Target, RNA polymerase subunit sigma-70 from Ignavibacteria: MIAEEELFRLIKNAVEGDLSAFEAILKNHQYYAYTVAFRVLTNDDDAKDVVQESFVRIWKHLGSYNKKVKFTTWMYKIVINLCYDKLRARKTENERRETIGDDFVSGLDNPEKQLTNKEQAEIIKHVSNGLPEKQRMVFVLRDLEELTTDEVSQIMDISAESVKTNLSIARKTIRTKLIKWRVTNEL
Starting design, the first baseline: MSDSKKSSEEKLRELISKVLDKGEKALKAIHKANYNGFDDDDDDDPSKLAKKFGRKQIKAFKKLLNL

Folding the sequences together gives this model.
């Protein structure tokens, strides 16, 4: 992550039309944007499309960026809105089900066993993909990206209370499914 | 209707596409870390960010299970 003073200098130059400054912003932020998009969409091509379109919108709207807000928070708002568009397009087409069945989670044989990092990641991915969209986005932004409630409220245009409620439900759902999986696989 | 000038938006999209294509190797590493694993110890690689994101997933998992 580049220093905040350097970022603000690049933003000023990019607002004045300097594409080289914008290119530096893009190089330093593309991976953060991709990671959020992929965690929400769980599709590589869709995530790449969102990142490309996000930076088009960032360029067009960079002059309205308010320094009282972190740049990554402002960027994530653009990314999340485009993720909503992709998810809505999937429902309209009635064909983009990236959900993996419960049998995938049945690979955990013994809850007393220490899970490998790969097994843990696959379980979290499977369970989070079964969450409603708002709950999944809140979980990704709060627990995986470690953003504050206020930042997520700004990103998703929902109240802080809605962030807290969706997060609480998401965490409970994930925990319940993981505990149930452990109990089932011990018997 | 052939236009010999590219619009400002077309130039911008080309710039973005070129940067993302050059970064594709690192994007593939981030994708792999989100899908399959977290335990590469290469700190000088463009995939360093991917390892960080994978560790965040493990941390969140342990917290949900009270580990």

The structures, contacts and binding effects described here were all computed; none was measured.

### Trial 1: I16L + L64V

Both changes replaced one aliphatic side chain with another. In the baseline, I16 on helix 1 sat in a greasy pocket formed by target residues F22, L26, F55 and V56, with Q52 at its side. L64 on helix 2 rested against target F139, R171 and I174.

The mutant ranked lower than the baseline, which stayed unchanged. The model did not settle on a reliable placement for it, so no new contacts can be described for L16 or V64. The altered shapes may have fitted these two sites less well, but the trial cannot separate one change from the other.

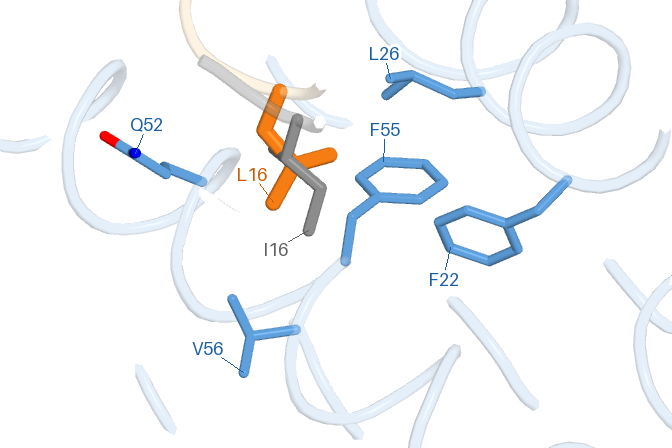
Close-up of I16L, with the old side chain in gray, the new one in orange and target residues F22, L26, Q52, F55 and V56 in blue. These views use one predicted model apiece and draw its polar contacts as dashes; the discussion ignores those that don't recur across predictions.

### Trial 2: K59H + A60I

Both changes lay on helix 2. K59 formed a salt bridge with target E146, while its neighbor A60 made only light contact with target D143 and L144.

The mutant ranked level with the baseline, and neither change was kept. H59 held no lasting contact with the target, but the binder's K56 took up a salt bridge with E146. I60 reached D143 and L144 more fully and added F139. The replacement salt bridge may have offset the loss of K59, since a nearby lysine can supply the same positive charge.

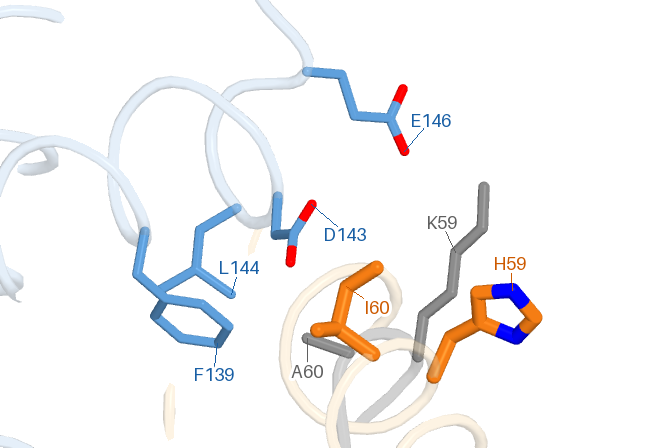
Close-up of K59H and A60I, with target residues F139, D143, L144 and E146.

### Trial 3: E24K + K62Q

E24 on helix 1 came only loosely near target K48, and K62 on helix 2 had a similarly light contact with target Q120. One change reversed a charge and the other removed one.

Neither helped nor hurt the predicted ranking: the mutant was level with the baseline, which was retained. K24 had no steady partner on the target, and Q62 still only grazed Q120. Elsewhere, the K59 salt bridge with target E146 disappeared, while F61 shifted from Q120 toward target F139 and I174. Because both original contacts were slight, there was probably little for either change to disturb directly.

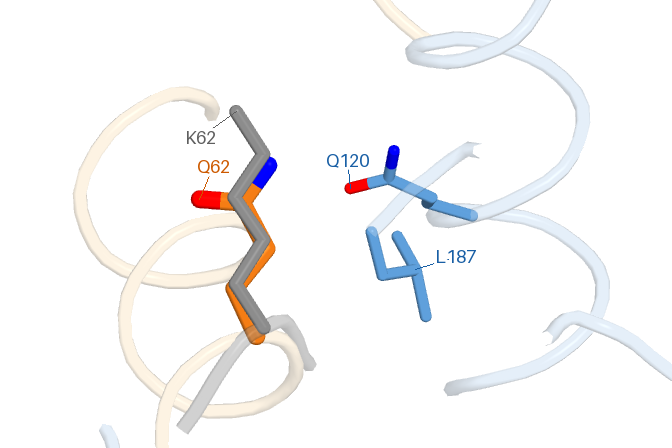
Close-up of K62Q, with target residues Q120 and L187.

### Trial 4: F53Y + K59H

F53 on helix 2 lay against target Y32 and T35, and its backbone formed a hydrogen bond to target R39. K59 again began with its salt bridge to target E146.

This mutant also ranked about level with the baseline and was not carried forward. Y53 preserved all of F53's listed contacts, including the backbone hydrogen bond, whereas H59 lost its steady contact with the target. Tyrosine keeps phenylalanine's aromatic ring, which probably explains why the surroundings of residue 53 changed so little.

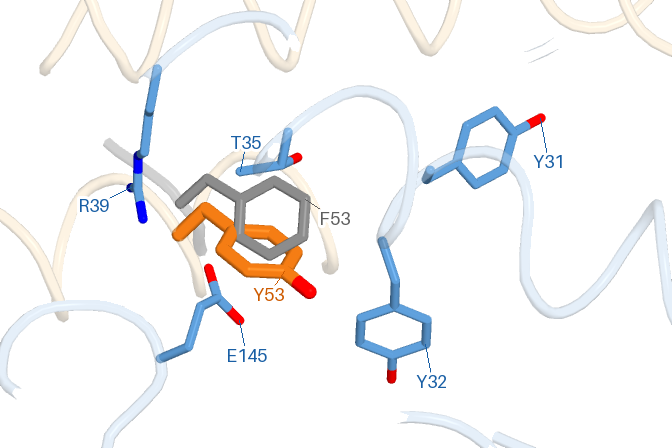
Close-up of F53Y, with target residues Y31, Y32, T35, R39 and E145.

### Trial 5: I58V + K62V

I58 on helix 2 touched target N117. K62, one turn further along, made only glancing contact with target Q120. The first change trimmed an aliphatic side chain; the second replaced a charged one with a greasy one.

The result was again a ranking level with the baseline, so I58 and K62 remained. V58 now met Q120 instead of N117, and V62 still touched Q120 only lightly. The K59 salt bridge with target E146 was lost, while F61 gained target F139 and I174. These gains and losses may have balanced, though the contacts do not prove it.

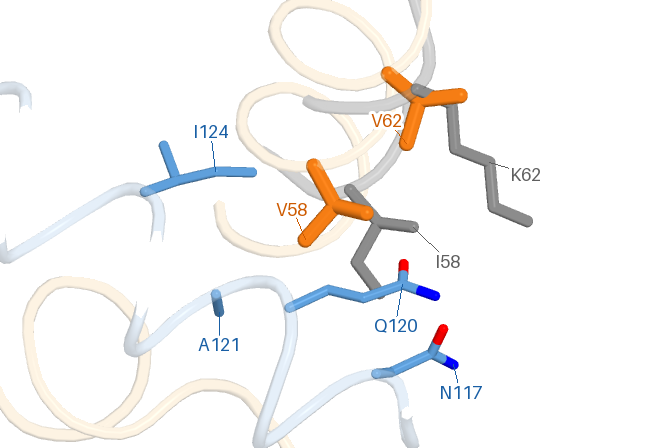
Close-up of I58V and K62V, with target residues N117, Q120, A121 and I124.

### Trial 6: L15Y + L49R + F61I

Three greasy positions changed together. On helix 1, L15 covered target L19 and the side of E23. On helix 2, L49 lay against target Y31 and Y32, and F61 reached target L115, Q120, I124 and L178.

The mutant ranked lower, and the baseline was unchanged. Its modelled placement was too uncertain to assign contacts to Y15, R49 or I61. Placing a charged arginine where leucine had met two aromatic rings is one plausible source of trouble, but the other two changes could have contributed as much.

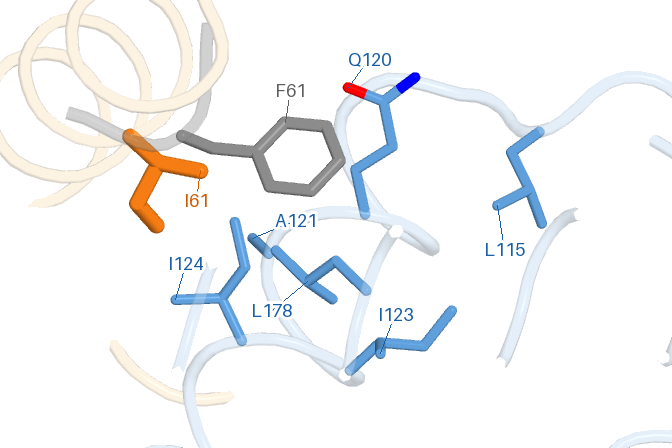
Close-up of F61I, with target residues L115, Q120, A121, I123, I124 and L178.

### Trial 7: L12K + I30Y + F38V

L12 on helix 1 was buried against target F22, V56 and W59. Further along the same helix, I30 touched target Y31 and Y34, and in the loop that follows, F38 rested on target N117.

The mutant ranked lower than the baseline, so all three original residues stayed. Once more, the model gave no dependable placement from which to read contacts for K12, Y30 or V38. Lysine's positive charge was probably a poor match for the greasy surface around L12, although the result belongs to the three changes jointly.

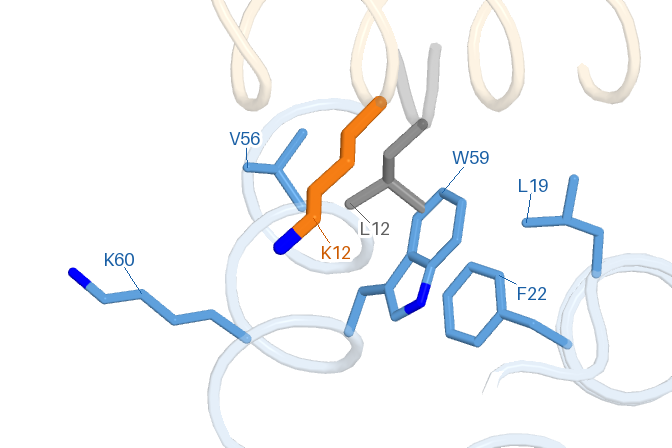
Close-up of L12K, with target residues L19, F22, V56, W59 and K60.

### Trial 8: N34L + L65A

N34, near the end of helix 1, touched target F38 and formed a hydrogen bond to target R39. L65, near the end of helix 2, lay against target L178. One change made its position greasier; the other made its side chain much smaller.

The mutant ranked higher, and both changes entered the baseline. L34 contacted T35 as well as F38 and R39, giving up the hydrogen bond for broader greasy contact. A65 kept only a slight touch on L178. Leucine's better match to F38 may have helped, but the trial does not show how much either change contributed.

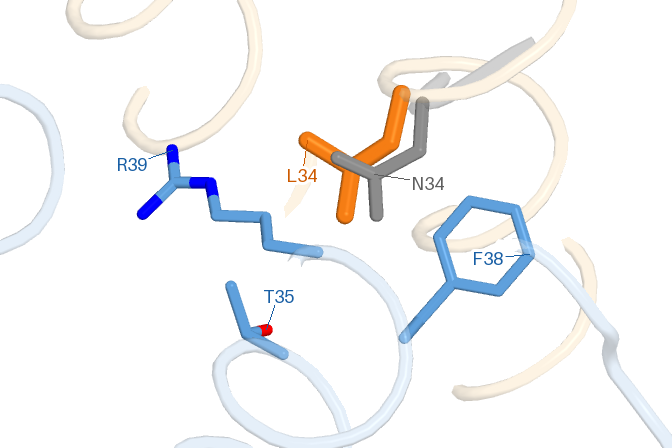
Close-up of N34L, with target residues T35, F38 and R39.

### Trial 9: G23P + L34Y

The new baseline carried L34, which touched target T35, F38 and R39. G23, in the middle stretch of helix 1, made slight contact with target Q30 and Y31.

The mutant ranked far lower, leaving G23 and L34 in place. P23 had no steady contact with the target, and Y34 kept R39 but lost T35 and F38. Proline generally fits poorly inside a helix, so G23P may have disturbed helix 1; the loss of contacts at residue 34 could also have mattered.

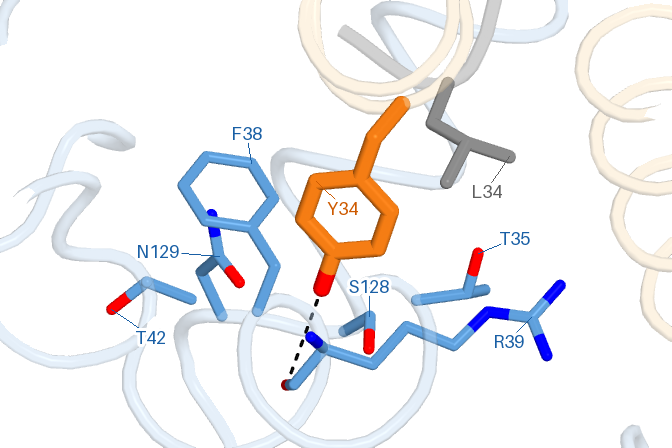
Close-up of L34Y, with target residues T35, F38, R39, T42, S128 and N129.

### Trial 10: Y35Q + D40E

Y35, near the end of helix 1, lay against target F38 and K125. D40, in the loop between the helices, had no steady contact with the target. The first change exchanged an aromatic side chain for a polar one, and the second lengthened an acidic one.

The mutant ranked higher than the baseline, so Q35 and E40 were both carried forward. Q35 touched F38, A121 and K125 only lightly, and E40 still made no steady contact. A65 settled more firmly against target L178. The direct contacts at residue 35 became weaker, not stronger, so they do not explain the improvement.

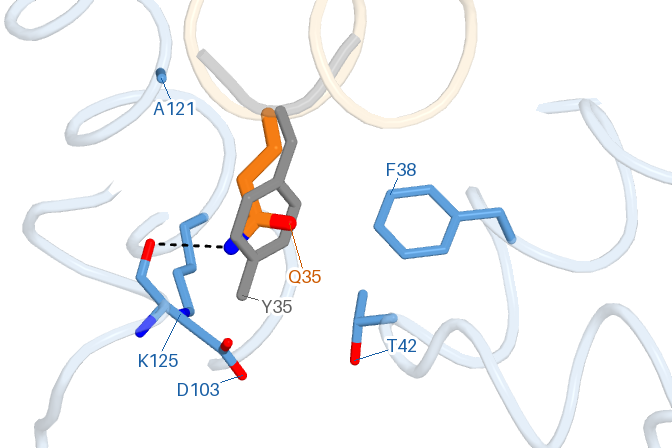
Close-up of Y35Q, with target residues F38, T42, D103, A121 and K125.

### Trial 11: Q35Y + F53P

One change restored the tyrosine that Q35 had replaced. The other altered F53 on helix 2, which in this baseline touched target Y31, Y32 and T35 and formed a backbone hydrogen bond to target R39. Q35 itself had only light contacts with target F38, A121 and K125.

The mutant ranked far lower, and the baseline kept Q35 and F53. Y35 met K125 alone. P53 retained T35 and the backbone hydrogen bond but lost both tyrosines, while K56 lost its contacts with target L144 and E146. Proline offers no aromatic ring to face those tyrosines, a likely cost, although Q35Y may have added to it.

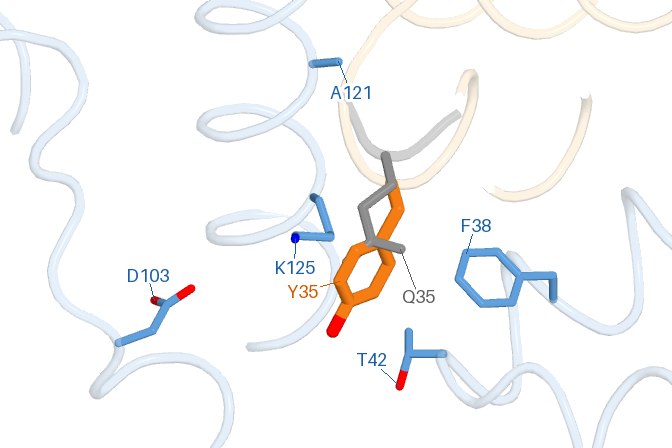
Close-up of Q35Y, with target residues F38, T42, D103, A121 and K125.

### Trial 12: L20D + L67N

L20 on helix 1 touched target Q30, V51 and Q52. L67, the binder's last residue, lay against target R182.

The mutant ranked far lower, so neither change was adopted. D20 only grazed Q30 and Q52 and lost V51, while N67 had no steady contact. The neighboring I16 also lost target F22, and K56 again lost L144 and E146. A charged aspartate was probably unsuited to the greasy contact with V51, but L67N prevents a clean assignment.

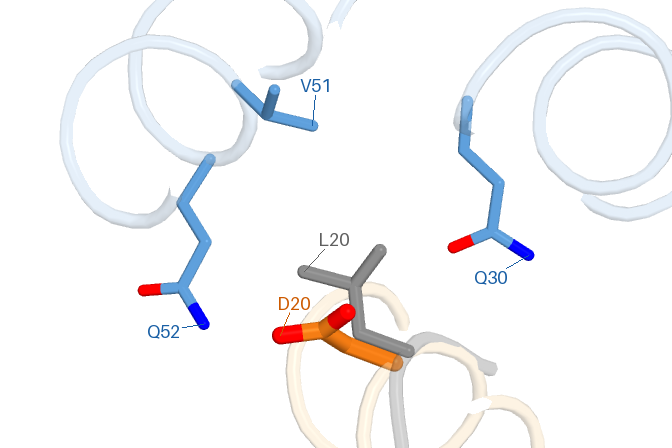
Close-up of L20D, with target residues Q30, V51 and Q52.

### Trial 13: L27N + L49I + A60V

L27 on helix 1 touched target Y31 and Y34, L49 on helix 2 touched Y31, and A60 on helix 2 made light contact with target D143 and L144.

This mutant ranked higher, and all three changes joined the baseline. N27 kept both tyrosines and I49 kept Y31. V60 made fuller contact with D143 and L144 and added F139. K52 gained a hydrogen bond to target Y32, although H31 lost Y34 and L34 lost T35. Valine's larger greasy side chain may have suited F139 and L144 better than alanine did, but the three changes were not tested separately.

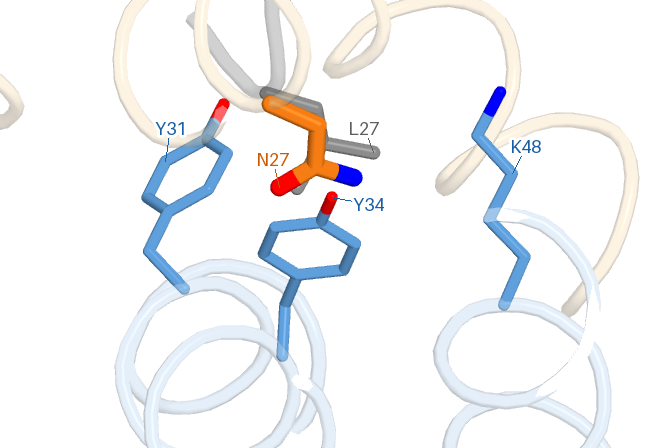
Close-up of L27N, with target residues Y31, Y34 and K48.

### Trial 14: G23S + N36G + A65L

G23 made slight contact with target Q30 and Y31, and N36, at the end of helix 1, was similarly close to target K118 and A121. A65 lay against target L178; the third change returned this position to its original leucine.

The mutant ranked far lower and left the baseline as it was. Yet S23 gained hydrogen bonds to Q30 and Y31, G36 gained a hydrogen bond between its backbone and that of K118, and L65 touched target I179 as well as L178. The contacts therefore do not explain the large drop, and no single change can be blamed.

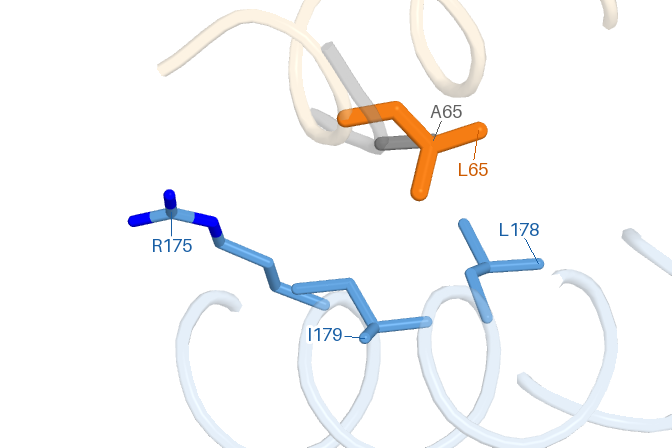
Close-up of A65L, with target residues R175, L178 and I179.

### Trial 15: L15V + F53L

L15 on helix 1 covered target L19 and E23. F53 on helix 2 touched target Y31, Y32 and T35, with its backbone hydrogen-bonded to target R39.

The mutant ranked far lower, and both original residues were retained. V15 kept L19 and E23, but L53 kept only T35, losing both tyrosines and the backbone hydrogen bond. On helix 1, I16 lost target F22, and L20 exchanged Q30 and V51 for F55. The loss of an aromatic ring at residue 53 was a likely contributor, though L15V may also have played a part.

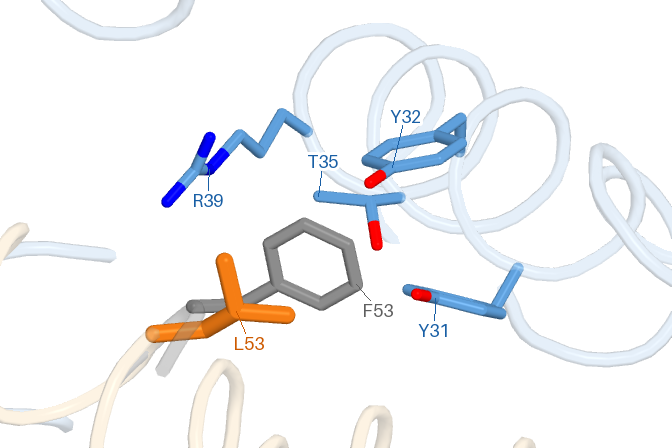
Close-up of F53L, with target residues Y31, Y32, T35 and R39.

### Trial 16: I16V + H31Q + F53M

I16 occupied its pocket of target F22, L26, Q52, F55 and V56. H31 on helix 1 touched target F38 and D44, and F53 held the contacts described in the previous trial.

The mutant ranked lower, so the baseline did not change. V16 lost F22 and V56, Q31 kept both of its contacts, and M53 lost Y31 and the backbone hydrogen bond to R39. The binder's E24 also came close to target D44, which carries the same charge. Valine is smaller than isoleucine and probably filled the pocket less completely, but the change at residue 53 was an equally plausible cause.

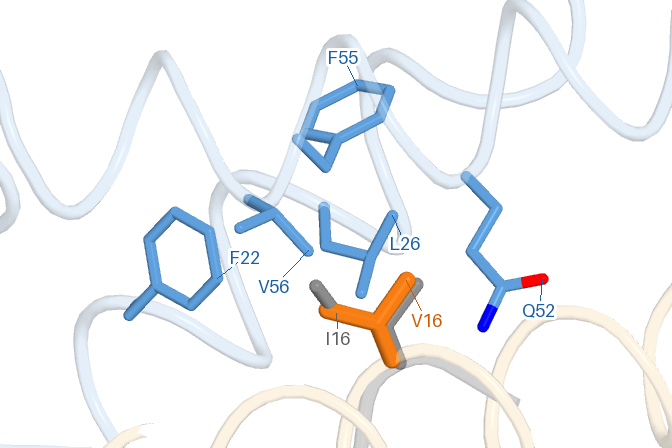
Close-up of I16V, with target residues F22, L26, Q52, F55 and V56.

### Trial 17: R13F + L64Y

R13 on helix 1 formed a salt bridge with target E53 and lay along V56. L64 on helix 2 touched target F139, R171 and I174.

The mutant ranked lower, and R13 and L64 stayed. F13 had no steady contact with the target. Y64 formed hydrogen bonds to D143 and R171 but lost F139 and I174. Phenylalanine has no charge with which to pair with E53, so losing that salt bridge may have weakened the predicted interface; L64Y could have contributed too.

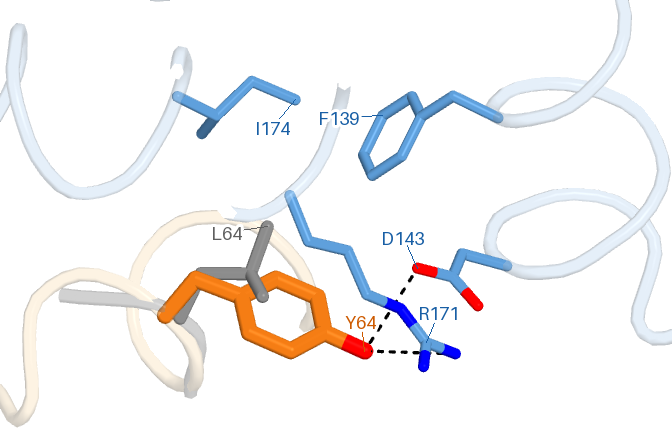
Close-up of L64Y, with target residues F139, D143, R171 and I174.

### The final design and what the target wants

The overall best was the mutant from trial 13. It carried N34L, L65A, Y35Q, D40E, L27N, L49I and A60V, and it ranked far higher than the starting design.

Final design: MSDSKKSSEEKLRELISKVLDKGEKANKAIHKALQNGFDEDDDDDPSKIAKKFGRKQIKVFKKLANL

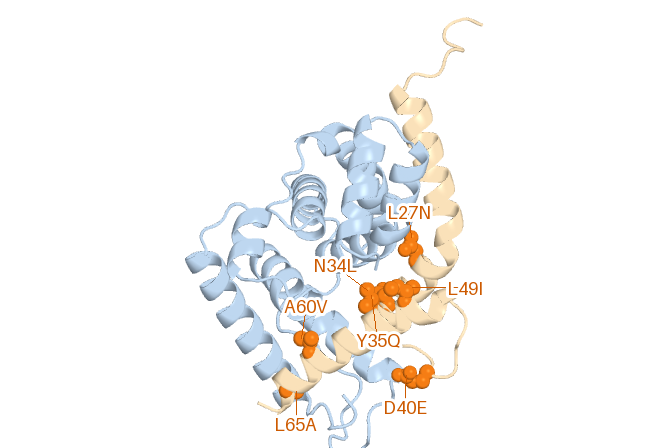
The whole final complex, with the target in pale blue, the binder in pale orange and the side chains that differ from the start shown as orange spheres.

The predictions favor a greasy stripe along helix 1. L12, L15, I16 and L20 meet a target surface that includes L19, F22, L26, V51, F55, V56 and W59. Mutants with a charge at 12 or 20, or another aliphatic residue at 16, ranked lower, always alongside other changes. E9 and R13 flank this stripe with salt bridges to target K60 and E53; the only mutant lacking R13 also ranked lower.

Toward the end of helix 1, leucine at 34 and glutamine at 35 are favored. Tyrosine at either position accompanied a large drop, but each time a proline was introduced elsewhere. Asparagine at 27 can still meet target Y31 and Y34.

On helix 2, position 53 favors an aromatic side chain facing target Y31 and Y32. Tyrosine there held level, whereas proline, leucine and methionine appeared only in lower-ranked mutants. Valine at 60 and leucine at 64 suit the greasy side of F139, and alanine at 65 appears preferable to leucine, though no trial isolated it. The salt bridge from K59 to E146 seems dispensable, since both mutants with histidine there held level; in the final design, K56 pairs with E146 instead.

The main things to avoid are charges within the greasy stripe, proline within either helix, and the loss of the ring at 53. More contacts alone were not a reliable guide: one mutant gained several and still fell far behind.